A methionine on a helix of the target lies among the hydrophobic side chains of the site examined here, with flexible-looking loops to one side and a helix bearing aspartates and arginines to the other. The target is 1-(5-phosphoribosyl)-5-[(5-phosphoribosylamino)methylideneamino] imidazole-4-carboxamide isomerase from a Solirubrobacterales bacterium, and the binder is a 64-residue minibinder. All structures are computed, and changes in binding reflect a model's assessment of each variant's interface rather than measurements.

Target sequence: MILYPAIDIRDGRAVRLIKGDYGRETRYDDDPVDAARRWTGDGADFLHVVDLDGARAGRPVNLESIRRIAEAVEAPVEVGGGLRSDDAVRELIEAGAARAVIGTAALMDPAFLDRVIAEHGPGSVVVSVDARGGDVSLAGWTESSGVDVADAVTDLTRRGVERFLYTPIEVDGTMEGPNLPELQRVAAATEAEVIASGGIGELRHLEDLAEAAPPNVEGVIVGRALYERRFTVQEAIRVLAGRDRADGGDG

Starting binder sequence: MKVKAIFKNGRIEFYVDGELKQSGIVRTSDDFLDLFAKLENLSDEARFDLLRQYYSWVKEKREQ

Structure prediction before any mutation:
């Protein structure tokens, strides 16, 4: 299982939003490249980058910071935030992102999803599904979508999506542990790869995830816990690798 | 903009402001998404409403 250290960008700086609140943030680095070099220097094989200004604006804002990250490190990066048009995705890939992370626009605009997959290939796309109470949360909507997250993942898999990022909103940023039952249900609904996100606050949470996650859960995003030094990148990688081979897999 | 999906005999019809804009056979959600992808110039509110209508119908059918 792959560790994805998270880098959230606001105004060209690496930050962490407290409970997703743009008015409450902890600034970790002046330059997001410093965070990228730190995590990859510590052994991370992939980075997860969020353009927070882009997410708020509905269009990319921090492309220069993203280009600088991609140029500074050898690890591939995936990037989300404001990817709602063909031009936005194209600019992101040209800036050096290995994957575009598309939010609920994938369901809201299937023609857009189809064009992105056709132009860039399915390996360049991650669809992010945020859920509350098992229902997909659609950007800009506070009421329930009525779309079951497992149904959404099944249906988007049929349209050629090969990788999902699943975030249970109830645990995102809490560090109280992952929502394993919902992750298992989402992962069972698809043969696509799934990246888990939200709720990681200590190594035991990664141990629980590695033990309980279905085989197609290929990685986990960790942000706050790494910045707060609850554990190291090396410790996380060791735990995630050891659990993948536990009991039946050790040669 | 007002949108309505009518489901009958394995077909779906999409009406936008009372005018039929798309119809087709829907055996799976992929068929729905194909027809949905052909609807042009929908507002975000209309797209959200059509998604809710379709997936509500899926849940209702599953429970019967």
């Amino acid at each position: 299982m792959i560790l994805y250290p998270a880098i959230d960008i606001r105004d060209g700086r690496a930050v962490r939003l407290i409970k997703g609140d743009y008015g409450r943030e902890t600034r970790y680095d002046d330059d997001p490249v410093d965070a990228a070099r730190r995590w990859t220097g510590d052994g991370a094989d992939f980075l997860h980058v969020v353009d927070l200004d882009g997410a708020r604006a509905g269009r990319p804002v921090n492309l220069e910071s993203i280009r600088r990250i991609a140029e500074a490190v050898e690890a591939p990066v995936e990037v989300g935030g404001g990817l709602r048009s063909d031009d936005a995705v194209r600019e992101l890939i040209e800036a050096g992102a290995a994957r575009a992370v598309i939010g609920t626009a994938a369901l809201m605009d299937p023609a857009f999803l189809d064009r992105v997959i056709a132009e860039h290939g399915p390996g360049s796309v991650v669809v992010s599904v945020d859920a509350r109470g098992g229902d997909v949360s659609l950007a800009g909507w506070t009421e329930s979508s009525g779309v079951d997250v497992a149904d959404a993942v099944t249906d988007l898999t049929r349209r050629g999506v090969e990788r999902f990022l699943y975030t249970p909103i109830e645990v995102d940023g809490t560090m109280e542990g992952p929502n394993l039952p919902e992750l298992q249900r989402v992962a069972a609904a698809t043969e696509a790869e799934v990246i888990a996100s939200g709720g990681i606050g200590e190594l035991r949470h990664l141990e629980d995830l590695a033990e309980a996650a279905p085989p197609n859960v290929e990685g986990v995003i960790v942000g706050r816990a790494l910045y707060e030094r609850r554990f190291t990148v090396q410790e996380a990688i060791r735990v995630l690798a050891g659990r993948d081979r536990a009991d039946g897999g050790d040669g | 903009m007002k949108v309505k999906a009518i489901f009958k005999n394995g077909r779906i019809e999409f009406y936008v402001d009372g005018e039929l804009k798309q119809s087709g056979i829907v055996r799976t959600s992929d068929d729905f998404l194909d027809l949905f992808a052909k609807l042009e110039n929908l507002s975000d509110e209309a797209r959200f409403d059509l998604l809710r209508q379709y997936y509500s119908w899926v849940k209702e059918k599953r429970e019967q």

The starting binder presents two helices. The first faces target Pro110, Asp155 and Arg159, while the second runs from target Arg84, past Met108 and the Leu138 to Val147 loop, to Asp151. Substitutions always refer to the binder, and each step is compared with the working design, the best up to that point.

Step 1. For p.Asp30Asn + p.Asp44Leu, the computed result is weaker binding. The original aspartates form salt bridges with target Arg159 and Arg84, respectively, and both replacements are uncharged. The variant cannot be placed reliably, so lost charge pairing is only a plausible explanation. The starting binder remains the working design.

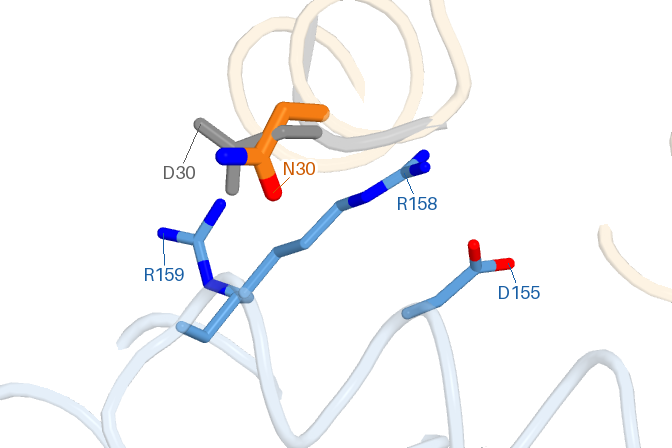
The p.Asp30Asn substitution near target Asp155, Arg158 and Arg159, with the old side chain gray, the new one orange and target residues blue. The close-ups each come from a single predicted structure, whose polar contacts are dashed; only those that persist from model to model count as bonds in the text.

Step 2. The p.Leu33Phe + p.Phe48Ile variant is annotated as probably a far better binder. Binder Leu33 meets only target Arg159, whereas the larger Phe33 also reaches Leu107, Pro110 and Asp155. Binder Ile48 retains the old ring's contacts with target Met108, Leu138 and Trp141 but leaves Glu143 and Ser145, and binder Glu45 parts from Trp141. Fuller packing on the first helix and a more compact fit against the loop may both contribute. This variant becomes the working design.

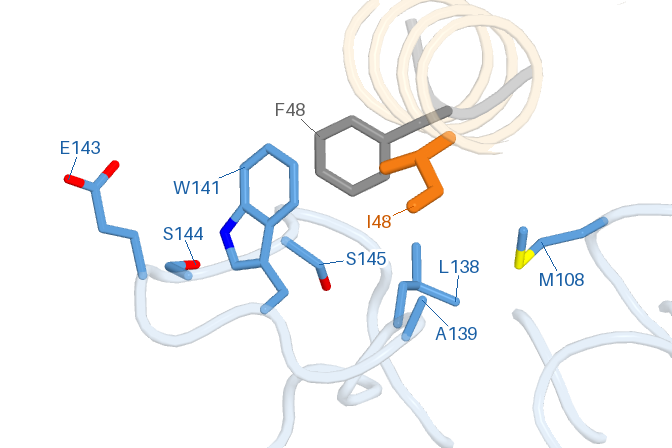
The p.Phe48Ile substitution beside target Met108, Leu138, Trp141, Glu143 and Ser145.

Step 3. With p.Asp30Asn + p.Arg52Gln, predicted affinity stays about where it was. Binder Asn30 trades the salt bridge to target Arg159 for hydrogen bonds to that residue and the Arg158 backbone. At binder position 52, contact with target Trp141 gives way to a hydrogen bond with the Ser145 backbone. The new bonds may offset the losses, and neither substitution is retained.

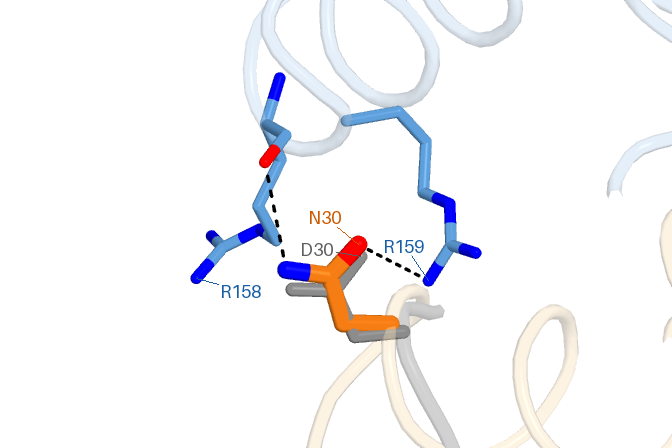
The p.Asp30Asn substitution beside target Arg158 and Arg159.

Step 4. The verdict on p.Asp30Ser + p.Asp34Glu is an impaired binder, by prediction. Both original aspartates pair with target Arg159. The short Ser30 only grazes target Arg158, and Glu34, although still acidic, hardly reaches Arg159. Side-chain length therefore seems to matter as well as charge, and the pair is discarded.

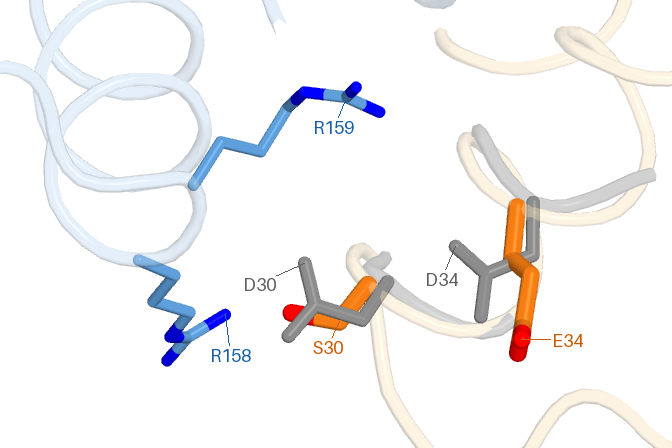
The p.Asp30Ser + p.Asp34Glu substitutions beside target Arg158 and Arg159.

Step 5. The modelled outcome of p.Asp34Gln + p.Arg62Tyr is a large loss of binding. Binder Asp34 and Arg62 make salt bridges with target Arg159 and Asp151, respectively, and neutral replacements can preserve neither. No dependable arrangement of the complex emerges, suggesting that one or both pairs help to position the helices. The working design is unchanged.

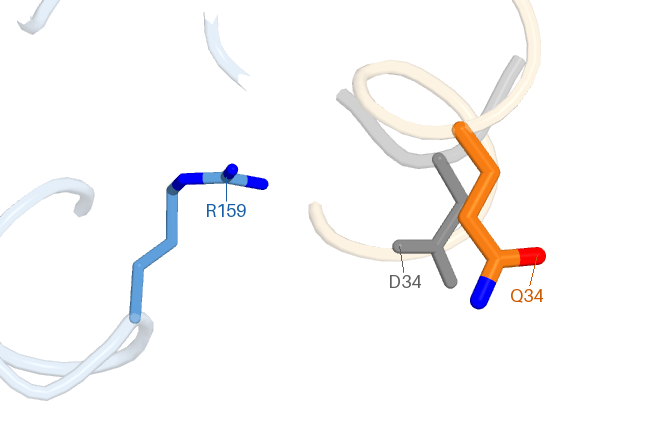
The p.Asp34Gln substitution near target Arg159.

Step 6. Much weaker binding is computed for p.Phe33His + p.Tyr55Glu. Histidine is smaller and more polar than the phenylalanine lying against target Leu107 and Pro110. Binder Tyr55 rests against target Val147, Asp151 and Asp155 and hydrogen-bonds to the last, so a glutamate here would face like charges. The variant's placement is uncertain, and it is dropped.

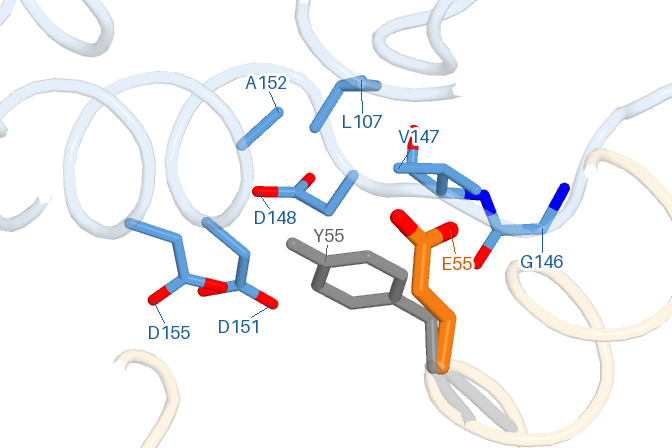
The p.Tyr55Glu substitution, overlaid on the earlier design's pose, near target Val147, Asp151 and Asp155.

Step 7. The p.Ser29Lys + p.Tyr55Glu variant is probably a far worse binder. Binder Ser29 and Tyr55 both hydrogen-bond to target Asp155. Lysine could in principle pair with that aspartate, but the model finds no convincing binding mode. The recurrence of Glu55 casts suspicion on it without isolating its effect, and both substitutions are rejected.

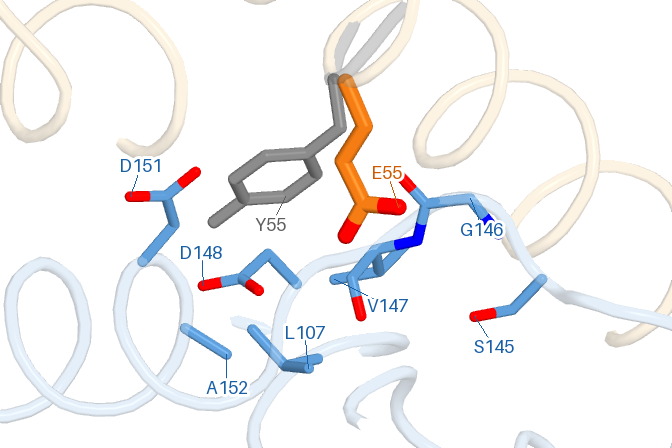
The p.Tyr55Glu substitution, superposed on the earlier design's pose, near target Val147, Asp148 and Asp151.

Step 8. With p.Phe33Glu + p.Ala37Glu, expected affinity falls sharply. Binder Phe33 and Ala37 together cover target Leu107, Pro110 and Ala111. Carboxylates would be costly to bury against this nonpolar patch, which may explain why the complex has no well-defined geometry. The working design stands.

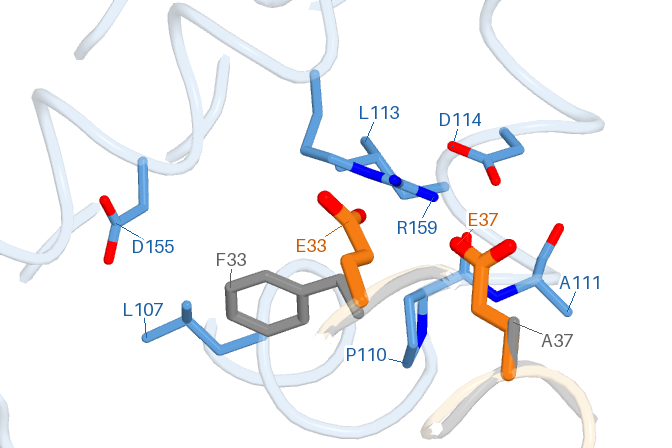
The p.Phe33Glu + p.Ala37Glu substitutions, overlaid on the earlier design's pose, near target Leu107, Pro110, Ala111 and Arg159.

Step 9. For p.Arg47Asn + p.Ile48Leu, the predicted verdict is an impaired binder. Binder Asn47 preserves the arginine's contact and backbone hydrogen bond with target Met108, but not its salt bridge to Asp109. Leu48 keeps target Leu138 while losing Met108 and Trp141, and binder Phe36 also leaves Met108. A new hydrogen bond from binder Arg52 to the target Ser145 backbone apparently cannot compensate, and the pair is not kept.

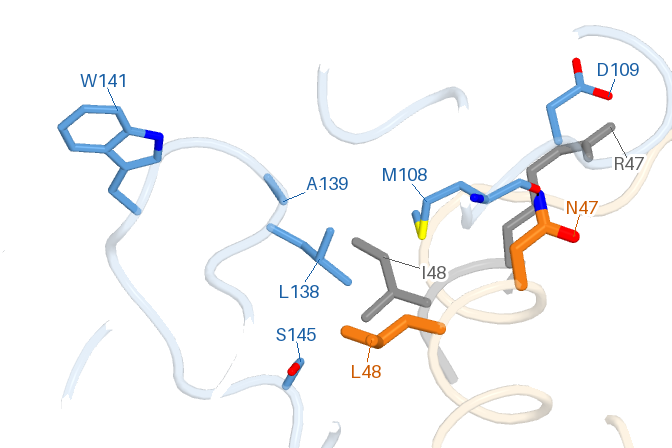
The p.Arg47Asn + p.Ile48Leu substitutions beside target Met108, Asp109, Leu138 and Trp141.

Step 10. The computed outcome of p.Asp30Tyr + p.Arg47Lys is a large loss of binding. Binder Tyr30 still touches target Arg158 and forms a backbone hydrogen bond with Arg159, but the salt bridge disappears. Lys47 remains against target Met108 without bonding to its backbone or to Asp109, perhaps because an amine lacks the reach and spread of a guanidinium group. Neither is carried forward.

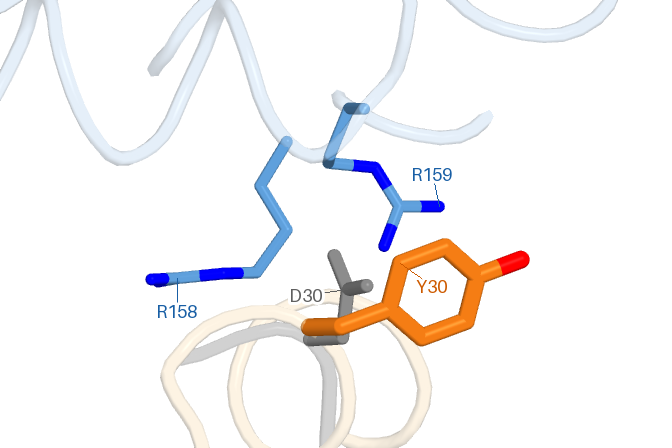
The p.Asp30Tyr substitution beside target Arg158 and Arg159.

Step 11. Binding is computed to be much weaker for p.Ile48Leu + p.Arg62Tyr. Binder Leu48 touches target Leu138 and Trp141 but again misses Met108, suggesting that isoleucine's branching fits better. Tyr62 makes no lasting contact in place of the salt bridge to target Asp151. Binder Arg52 again gains its bond to the target Ser145 backbone, but the variant is set aside.

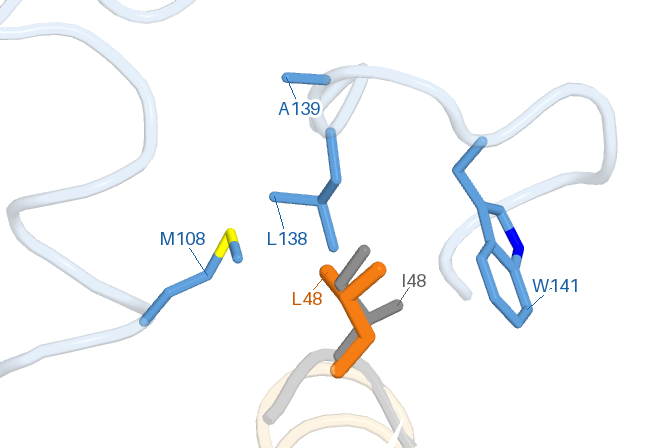
The p.Ile48Leu substitution beside target Met108, Leu138 and Trp141.

Step 12. The annotation for p.Ile48Asp + p.Tyr55Ser is probably a far worse binder. Aspartate brings a charge to the position facing target Met108, Leu138 and Trp141, while serine is too small to span Val147, Asp151 and Asp155 as tyrosine does. The model cannot settle on a placement, plausibly because the second helix loses much of its packing. The working design is retained.

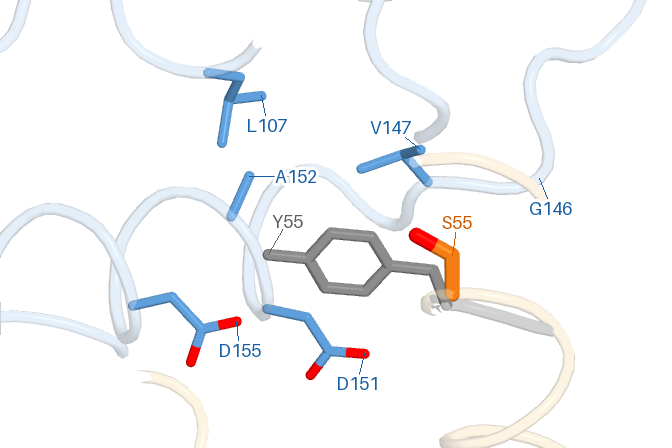
The p.Tyr55Ser substitution, superposed on the earlier design's pose, near target Val147, Asp151 and Asp155.

Step 13. With p.Asp44His + p.Arg52Ala, predicted affinity falls. Binder His44 stays against target Met108 and gains packing and a backbone hydrogen bond at Ala139, but forfeits the Arg84 salt bridge. Ala52 leaves target Trp141 and only brushes Ser145 and Val147. Binder Ala37 and Arg47 also lose target Ala111 and Asp109, respectively. These losses seem to outweigh the gains, and the pair is discarded.

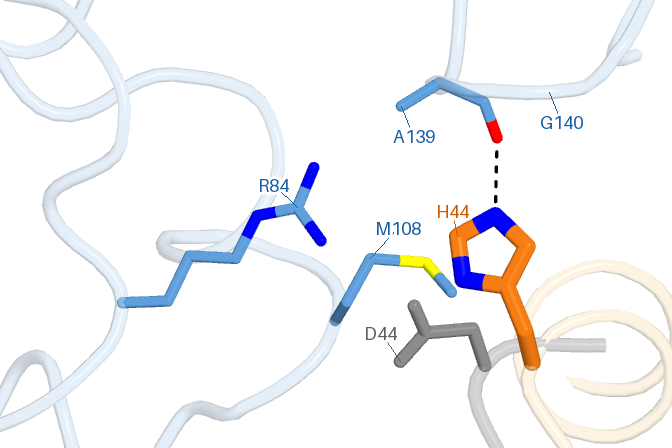
The p.Asp44His substitution near target Arg84, Met108 and Ala139.

Step 14. The p.Arg47Lys + p.Arg62Lys variant is judged an impaired binder in the model. Binder Lys62 maintains the salt bridge to target Asp151, whereas Lys47 again loses both the Met108 backbone hydrogen bond and the Asp109 salt bridge. The contacts point to position 47 as the likelier cause. Both arginines stay.

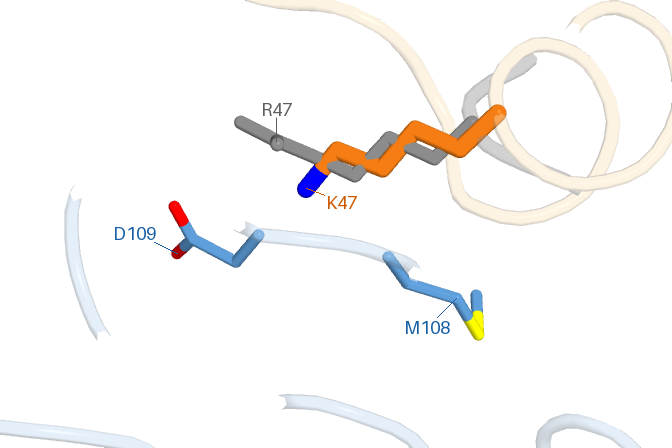
The p.Arg47Lys substitution beside target Met108 and Asp109.

Step 15. The predicted outcome of p.Thr28Asp + p.Asp30Asn is a gain in binding. Binder Thr28, in a loop, has no persistent target contact, and Asp28 only skims target Arg158. Asn30 again replaces a salt bridge with hydrogen bonds to target Arg159 and the Arg158 backbone, while binder Phe33 loses Asp155. Because Asn30 brings no net gain alongside Gln52 in step 3, the benefit may depend on keeping a negative charge nearby, although neither substitution is tested alone. This variant becomes the working design.

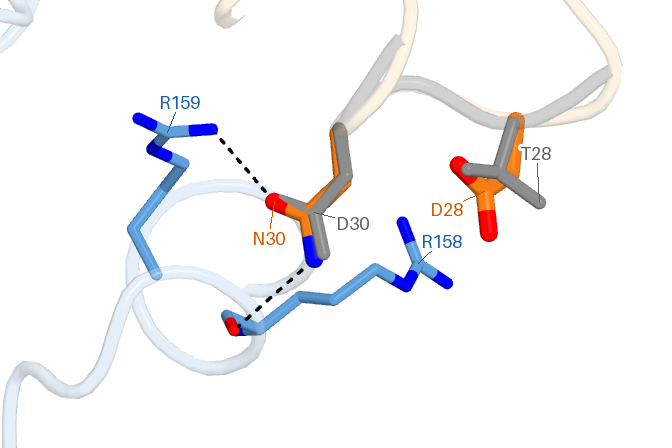
The p.Thr28Asp + p.Asp30Asn substitutions near target Arg158 and Arg159.

Step 16. For p.Phe33Ser + p.Ala37Gly, the computation gives much weaker binding. Binder Ser33 retains target Pro110 and Arg159 but no longer reaches Leu107, and Gly37 scarcely meets Pro110 and Ala111. Binder Asp34 comes close to the like-charged target Asp114, and binder Arg47 and Arg52 lose salt bridges to target Asp109 and Glu143. Removing nonpolar bulk appears to unsettle the wider interface, and glycine may also weaken the helix. The pair is rejected.

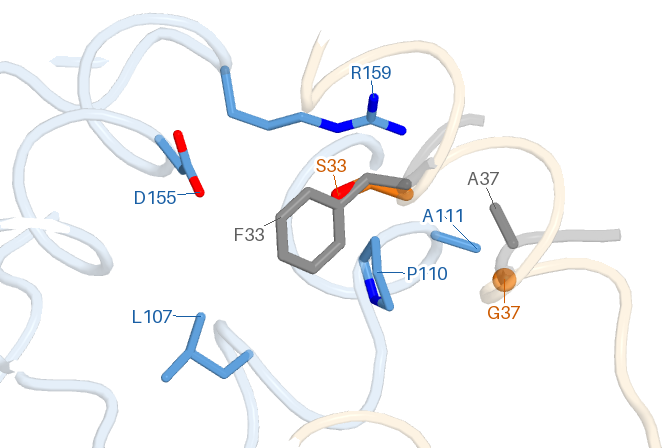
The p.Phe33Ser + p.Ala37Gly substitutions beside target Leu107, Pro110, Ala111 and Arg159.

Step 17. The p.Ile12Val + p.Val58Lys variant is annotated as probably neutral for binding. Binder position 12, on a strand, makes no sustained target contact with either side chain. Lys58 adds a salt bridge to target Asp155 where valine has no stable contact, and binder Asp28, Phe33 and Tyr55 gain packing. However, binder Ala37 loses target Ala111 and binder Arg47 loses target Asp109. The effects may cancel, and the working design is unchanged.

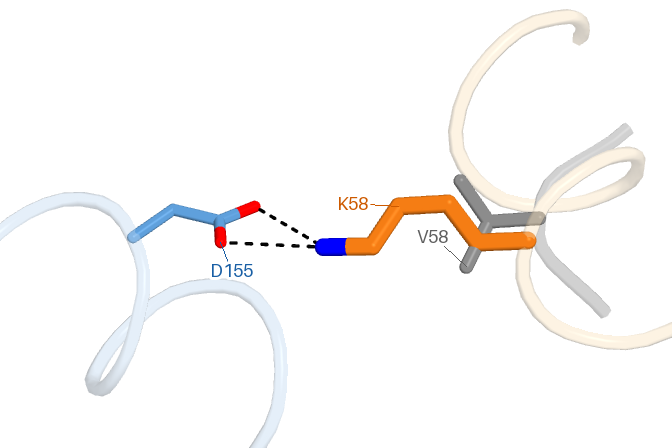
The p.Val58Lys substitution beside target Asp155.

The best design overall is that of step 15, carrying p.Thr28Asp + p.Asp30Asn + p.Leu33Phe + p.Phe48Ile. It is predicted to bind far better than the starting binder, and its interface is modelled with confidence.

Final binder sequence: MKVKAIFKNGRIEFYVDGELKQSGIVRDSNDFFDLFAKLENLSDEARIDLLRQYYSWVKEKREQ

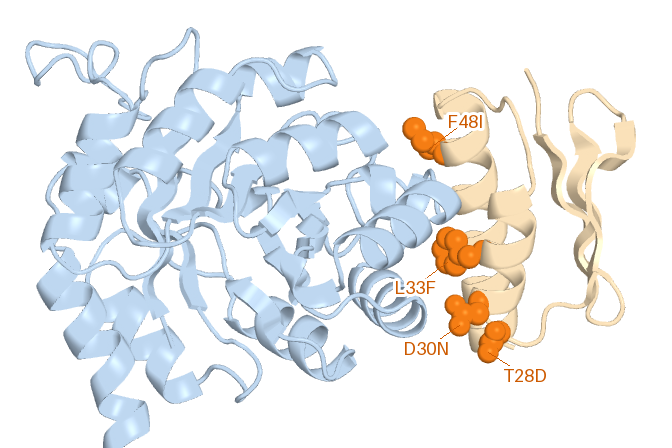
The whole final complex, with the target pale blue, the binder pale orange and side chains that differ from the start shown as orange spheres.

The predictions favor a nonpolar center bordered by well-fitted polar groups, with the caveat that every substitution is assessed in a pair. On the binder's first helix, they favor an aromatic Phe33 and a small, nonpolar Ala37 over the target patch of Leu107, Pro110 and Ala111. On the second, they favor the branched Ile48 between target Met108 and Leu138, with binder Phe36 and Leu51 also surrounding the methionine. Binder Tyr55 supplies both a ring for target Val147 and a hydroxyl for Asp155.

At the border, the favored binder has Asp28 and Asn30 near target Arg158 and Arg159, Ser29 bonded to Asp155, and the short Asp34 paired with Arg159. Binder Asp44 complements target Arg84, binder Arg47 engages the target Met108 backbone and Asp109, and binder position 62 offers a positive charge to target Asp151. The predictions argue against small or polar replacements at binder positions 33 and 55, acids at 37, 48 and 55, and loss of the charges at 34, 44 and 62. Even conservative exchanges, namely glutamate at 34, lysine at 47 and leucine at 48, lose contacts in the models and are best avoided.